# Reading mutations in a minibinder for YiaD

The target is the OmpA-like domain of YiaD, a probable lipoprotein from Escherichia coli. Its binding site combines an exposed strand near the start of the domain, a neighbouring helix and the end of the chain.

Target sequence: GDNIILNMPNNVTFDSSSATLKPAGANTLTGVAMVLKEYPKTAVNVIGYTDSTGGHDLNMRLSQQRADSVASALITQGVDASRIRTQGLGPANPIASNSTAEGKAQNRRVEITLSPL

Starting binder, 80 residues: QSKREYMREVRRSLVKLMEEEAEKGNIFPVEMILERGGESYMELSTLYLKREQLRKLFKKVKKELEELIKEEEEEEAEEQ

In silico complex, binder last:
Amino acid sequence: GDNIILNMPNNVTFDSSSATLKPAGANTLTGVAMVLKEYPKTAVNVIGYTDSTGGHDLNMRLSQQRADSVASALITQGVDASRIRTQGLGPANPIASNSTAEGKAQNRRVEITLSPL
Amino acid sequence: QSKREYMREVRRSLVKLMEEEAEKGNIFPVEMILERGGESYMELSTLYLKREQLRKLFKKVKKELEELIKEEEEEEAEEQ
């Protein structure tokens, strides 16, 4: 289908090693929530990712917690919870090389996929 | 309103949001990727761009979106 993917890098969205949103991340999600409220016939799928370093179990938990924090921010701003699904996939689905610092930074992200209901 | 037309409006609203935040000088940590038929066809990011680069980016994006909308409307008319 005709999806829109919003890719949010973890280092500018969250505090280090935390699911706590930085001010820029929270402000961004406030704006996104306003659009989502204007267009209620959209499904929202939030997937957290890490790079390939560190413990697998930790990466799975942190990525899930980050996806949940994004969803909670949208819900707090008035987006219906029934429209939102979250998942933490840790180091899955790299979009860049895990062998470089730049590539790892790109892989450390949350993807918000918007699709038509 | 078709699902494609609906998502077109969502896309427009998000581009407007990104432009407005960039004009305020706010960090807007989002790369927006538009998919059509499962393939990426447009990517938009304002992260780490200076003011001059942002103006050129949004001028290009608005033109490309208008062209895409015209193509979609022609396809929809032909399906009627």

The binder's first strand pairs with target Asn3, Ile5 and Asn7, while its first helix lies over target Ile4, Val35 and Tyr39. All structures and binding effects here are computed, and none has been tested by experiment. Each mutant is built from and compared with the reference, the best design so far. Residues belong to the binder unless marked as the target's.

## Glu9 to Trp, Val30 to Ser, Glu35 to Ser

What do you predict these mutations do to target engagement?

Result: Probably weaker engagement. Position 30 loses its packing against target Leu6, position 35 loses its backbone bond to target Asn3 and its contact with target Ile5, and the binder shifts. Loosened strand pairing is a plausible cause, though no mutation is isolated.

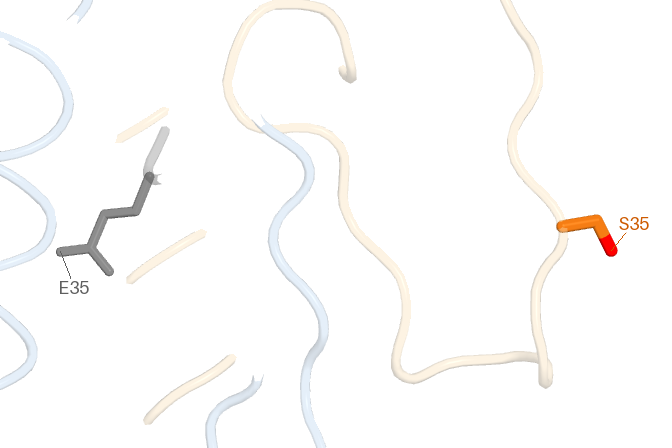
Glu35 to Ser, with the old binder laid onto the new pose, the old side chain gray and the new one orange; target residues, blue in close-ups, are too distant to appear. In every panel, a dashed line is a polar contact in that particular model; the text goes by what most predictions agree on, which may be fewer bonds.

## Lys3 to Glu, Ser13 to Ala, Glu21 to Arg

Is the predicted effect on affinity positive, negative, or null?

Result: Null. Glu3 still touches target Pro116. Ala13 keeps target Val35 but loses target Tyr39, while Arg21 extends the contact with target Asn27 to its backbone.

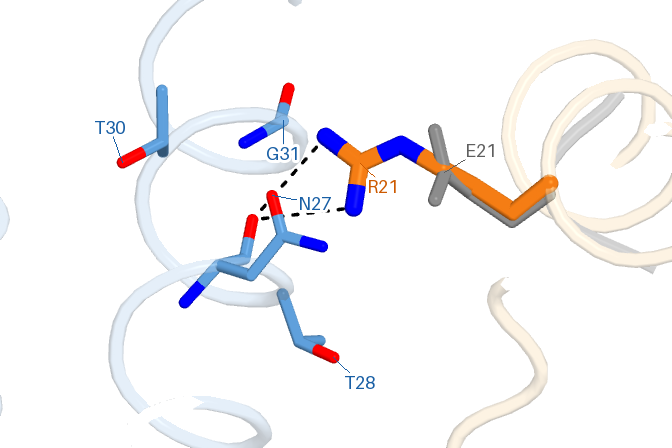
Glu21 to Arg, with target Asn27, Thr28, Thr30 and Gly31.

## Ser13 to Ala

True or false: this mutation alone strengthens predicted binding.

Result: False; modelled binding is essentially unchanged. Alanine, small like serine, rests against the same target residues, Val35 and Tyr39.

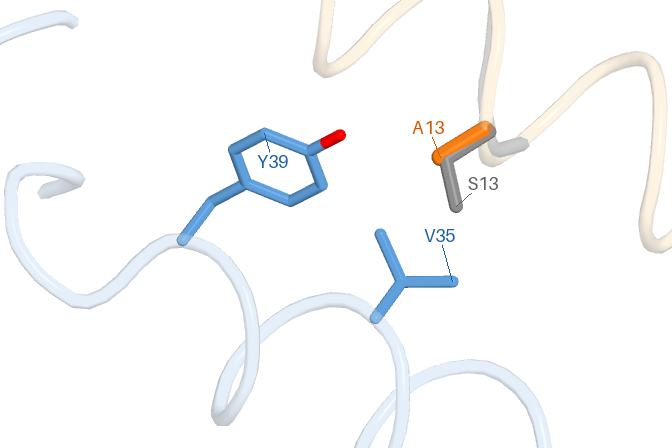
Ser13 to Ala, with target Val35 and Tyr39.

## Glu21 to Arg

Should I expect this mutation to leave binding intact, or change it?

Result: Expect it to stay intact. Glutamate already hydrogen-bonds to target Asn27. Arginine adds packing and a bond to that residue's backbone, without evident benefit.

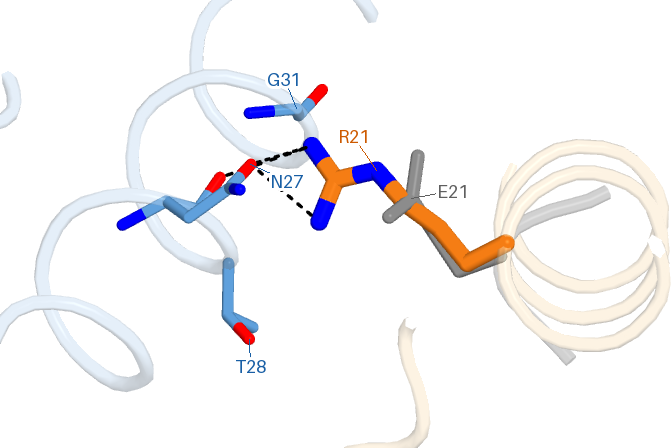
Glu21 to Arg, with target Asn27, Thr28 and Gly31.

## Arg36 to His

Which predicted category fits: affinity-enhancing, affinity-reducing, or affinity-neutral?

Result: Affinity-neutral. Arg36 only grazes the target, whereas His36 packs against and hydrogen-bonds to target Asp2. Arg4 loses its salt bridge to that aspartate, perhaps cancelling the gain.

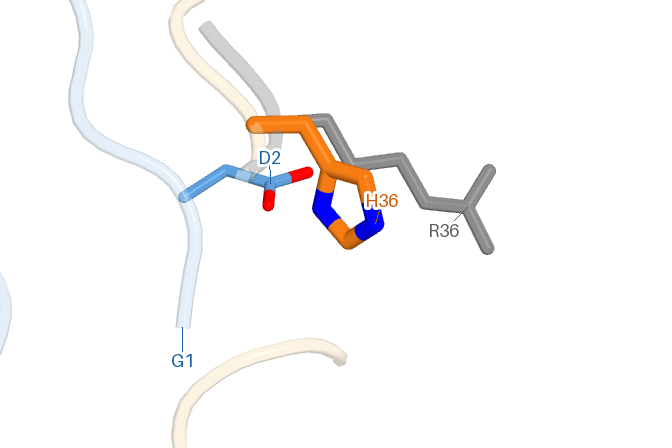
Arg36 to His, with target Gly1 and Asp2.

## Leu44 to Phe

So if I introduce Leu44 to Phe, does binding go down?

Result: No, predicted binding goes up greatly, and this mutant becomes the reference. Position 44, on the second strand, makes no lasting target contact with either side chain. Elsewhere, Met7 and Arg36 gain packing against target Asp2, and Glu35 trades contact with target Ile5 for another hydrogen bond to target Asn3. The aromatic ring may improve the binder's internal packing, but direct contacts do not explain the gain.

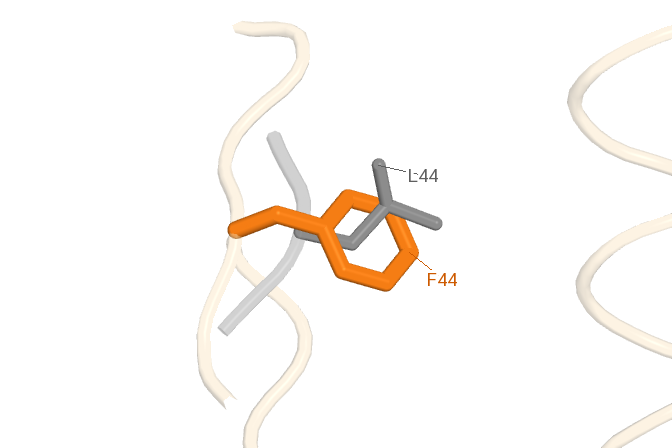
Leu44 to Phe, with no target residue near enough to draw.

## Lys3 to Val, Glu9 to Tyr, Leu17 to Ser

What consequence do you predict for target engagement?

Result: Probably much weaker engagement. Val3 and Tyr9 retain their partners, target Pro116 and Tyr39. Leu17 packs against target Gly31, which serine hardly reaches. Glycine leaves room on a helix surface for a large nonpolar partner, so losing leucine is the likeliest cause, although the other mutations may contribute.

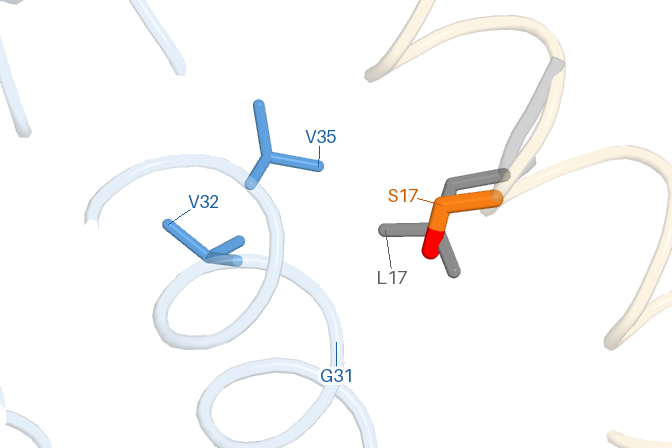
Leu17 to Ser, with target Gly31, Val32 and Val35.

## Arg4 to Lys, Ile27 to Tyr, Tyr48 to His

Is the computed effect on affinity positive, negative, or null?

Result: Negative. Lys4 fails to keep the salt bridge to target Asp2, Tyr27 still meets target Ala24, and His48 loses a marginal contact with target Asn11. The salt bridge is a doubtful culprit, since it also disappears in the neutral Arg36 to His mutant. The cause remains unclear.

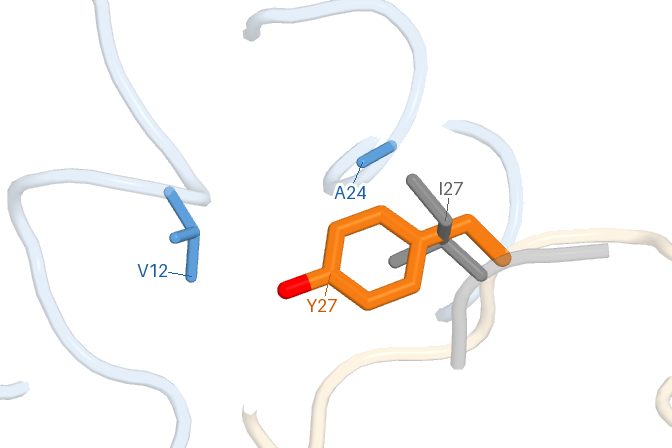
Ile27 to Tyr, with target Val12 and Ala24.

## Ser13 to Ala, alongside Phe44

True or false: with Phe44 present, this mutation strengthens predicted binding.

Result: False; modelled binding is about the same. Alanine gives up the serine's hydrogen bond to target Glu38 but still touches target Val35 and Tyr39, so the hydroxyl appears dispensable.

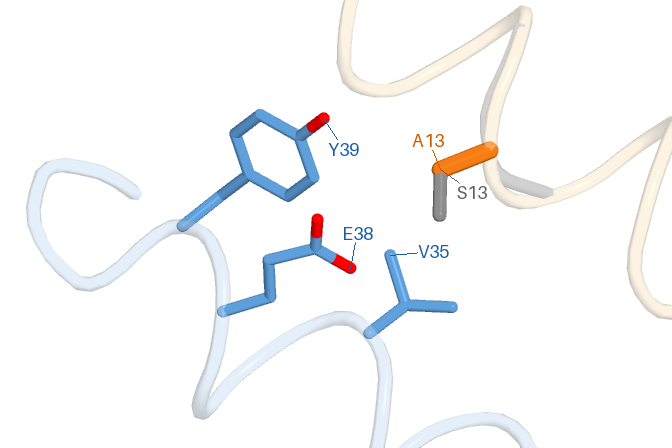
Ser13 to Ala, with target Val35, Glu38 and Tyr39.

## Glu21 to Arg, Met32 to Val

Should I expect this pair to leave binding intact, or change it?

Result: Expect a slight change for the better, and both mutations join the reference. Arg21 hydrogen-bonds to target Asn27, which Glu21 only brushes in this background. Val32 keeps target Leu6 but loses target Ile4. Valine's branched side chain suits strands, and Arg21 alone is neutral in the starting design, hinting at Val32 or the combination as the cause.

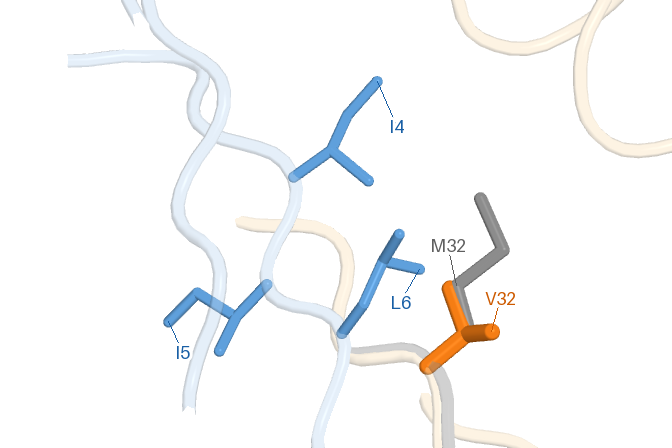
Met32 to Val, with target Ile4, Ile5 and Leu6.

## Pro29 to Leu, Gly37 to Asp, Tyr41 to Leu

How would you categorise this set: affinity-enhancing, affinity-reducing, or affinity-neutral?

Result: Affinity-enhancing in the prediction, and all three join the reference. In the loops, Leu29 keeps target Val12 and adds a backbone hydrogen bond to target Thr28. Asp37 stays paired with target Gly1 and bonds further to its backbone, while a bond to target Asp2 disappears. Position 41 has no stable target contact before or after. This mutant alone cannot apportion the credit.

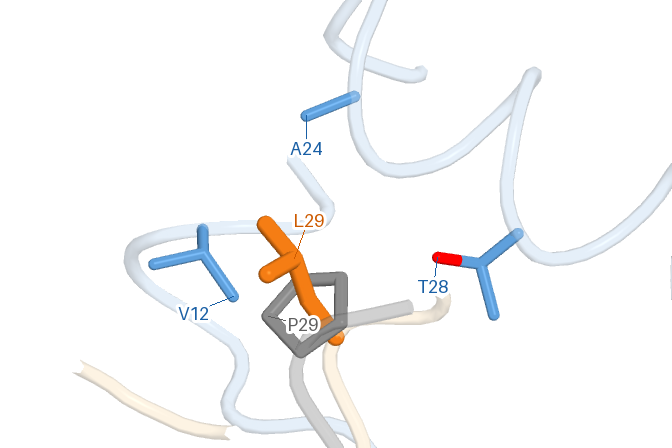
Pro29 to Leu, with target Val12, Ala24 and Thr28.

## Arg4 to Asn, Ser13 to Tyr, Leu14 to Trp

So if I introduce these helix mutations, does binding go down?

Result: No, predicted binding holds steady. Trp14 reaches beyond target Val35 to target Leu6, Gly31 and Val32, and Tyr13 replaces a hydrogen bond to target Glu38 with broader packing. Asn4 loses the salt bridge to target Asp2. Gains and losses may offset each other.

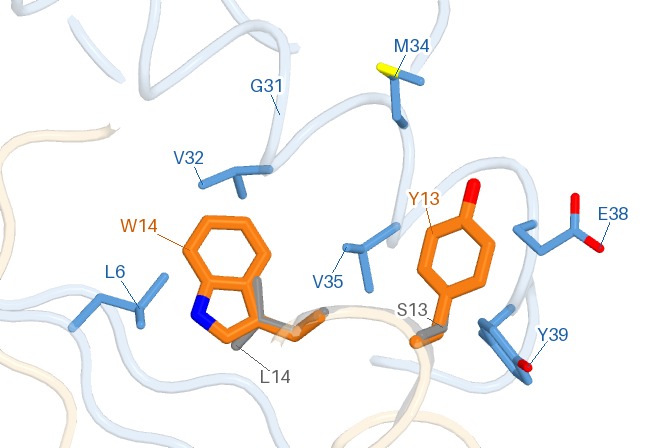
Leu14 to Trp and Ser13 to Tyr, with target residues including Leu6, Val35, Glu38 and Tyr39.

## Ile27 to Val

What do you predict this mutation does to target engagement?

Result: Probably no change in engagement. Both residues bond to target Asn27 through their own backbone, which a shorter side chain need not disturb.

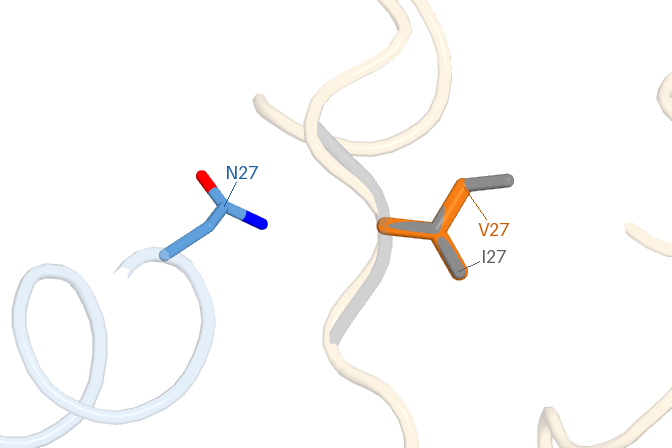
Ile27 to Val, with target Asn27.

## Leu29 to Pro

Is the predicted effect of this reversal on affinity positive, negative, or null?

Result: Null, so Leu29 stays. Proline keeps target Val12 but, lacking a backbone NH, loses the bond to target Thr28. That bond seems unnecessary, and the earlier gain probably owes more to Asp37, Leu41 or both.

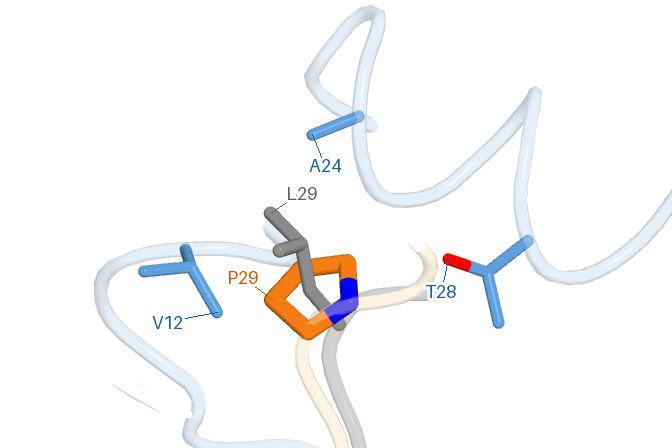
Leu29 to Pro, with target Val12, Ala24 and Thr28.

## Arg4 to Lys, Asn26 to Ser, Leu29 to Met

True or false: these mutations strengthen predicted binding.

Result: False; computed binding hardly moves. Ser26 gains hydrogen bonds to target Asn27, while Met29 keeps target Thr28 but loses target Val12. Lys4 again drops the salt bridge to target Asp2, this time with no net penalty.

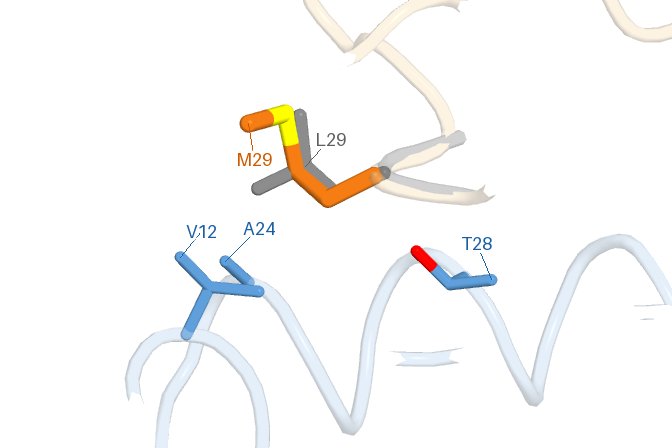
Leu29 to Met, with target Val12, Ala24 and Thr28.

## Tyr6 to Lys, Glu31 to Tyr, Ile33 to Met

Should I expect this set to leave binding intact, or change it?

Result: Expect it to remain intact. Lys6 loses target Tyr39 and moves its hydrogen bond from the backbone of target Lys41 to that of target Leu117. Tyr31 and Met33 preserve the backbone pairing with target Asn7 and Ile5, which may explain why they are tolerated.

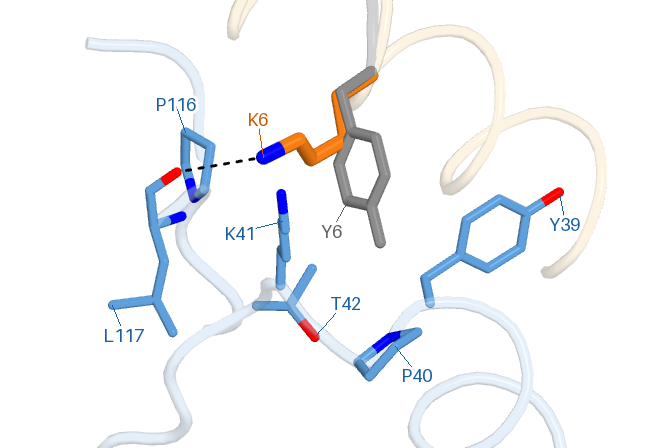
Tyr6 to Lys, with target residues including Tyr39, Lys41 and Leu117.

## Lys3 to Glu

Is this charge reversal affinity-enhancing, affinity-reducing, or affinity-neutral?

Result: Affinity-neutral, as modelled. Glu3 keeps target Pro116 and loses target Leu117. Charge seems to matter little at this position.

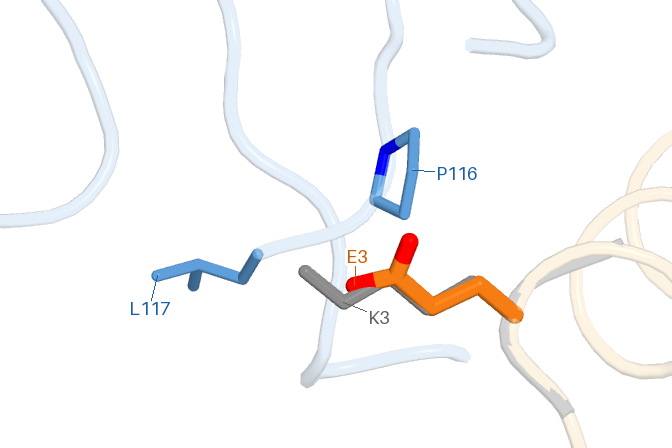
Lys3 to Glu, with target Pro116 and Leu117.

## Val10 to Gln, Ser13 to Asp, Leu29 to Asn

So if I introduce these polar residues, does binding go down?

Result: No, it is predicted to hold steady. Gln10 retains target Ile4 and Tyr39, reaches target Val35 and hydrogen-bonds to target Thr42, which may compensate for placing an amide among nonpolar groups. Asp13 bonds to target Tyr39 in place of target Glu38. Asn29 loses target Val12 but keeps its backbone bond.

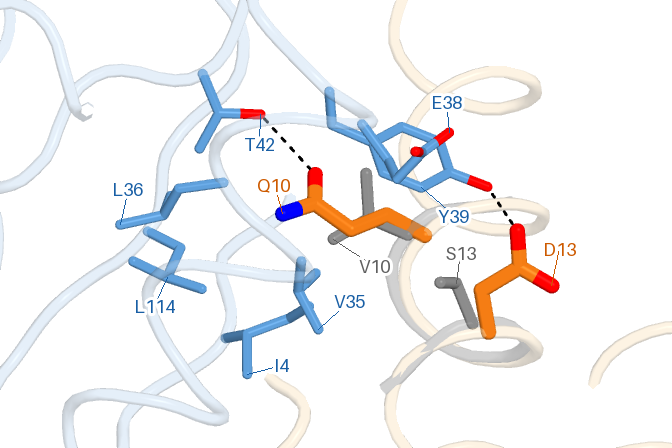
Val10 to Gln and Ser13 to Asp, with target residues including Ile4, Val35, Tyr39 and Thr42.

## The best design and what the target wants

The best design carries Glu21 to Arg, Pro29 to Leu, Met32 to Val, Gly37 to Asp, Tyr41 to Leu and Leu44 to Phe. It is predicted to bind far better than the start, and its interface is modelled with confidence.

Final sequence: QSKREYMREVRRSLVKLMEERAEKGNIFLVEVILERDGESLMEFSTLYLKREQLRKLFKKVKKELEELIKEEEEEEAEEQ

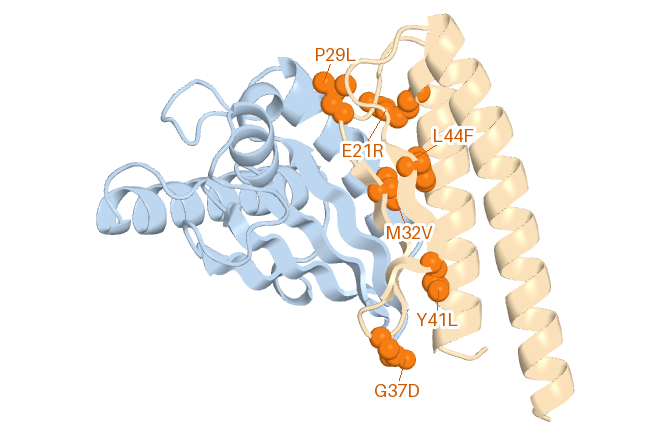
The whole final complex, with the target pale blue, the binder pale orange and side chains that differ from the start as orange spheres.

The predictions favor a binder strand whose positions 31, 33 and 35 pair through the backbone with target Asn7, Ile5 and Asn3, with nonpolar Val32 and Leu34 covering target Leu6 and Ile4. On the helix, they favor nonpolar bulk at 14 and 17 against target Val35 and Gly31, and a side chain at 10 that packs against target Ile4 and Tyr39. The clearest single preference is for Phe44, away from the interface. Arg21 with Val32, and Asp37 with Leu41, are supported only as parts of combinations.

Positions 3, 13 and 29 accept varied side chains, and extra polar contacts alone bring little predicted benefit. The predictions argue against serine at 17, 30 or 35, where packing or pairing is lost, and against combining Lys4, Tyr27 and His48, although each warning rests on a mutant with several changes.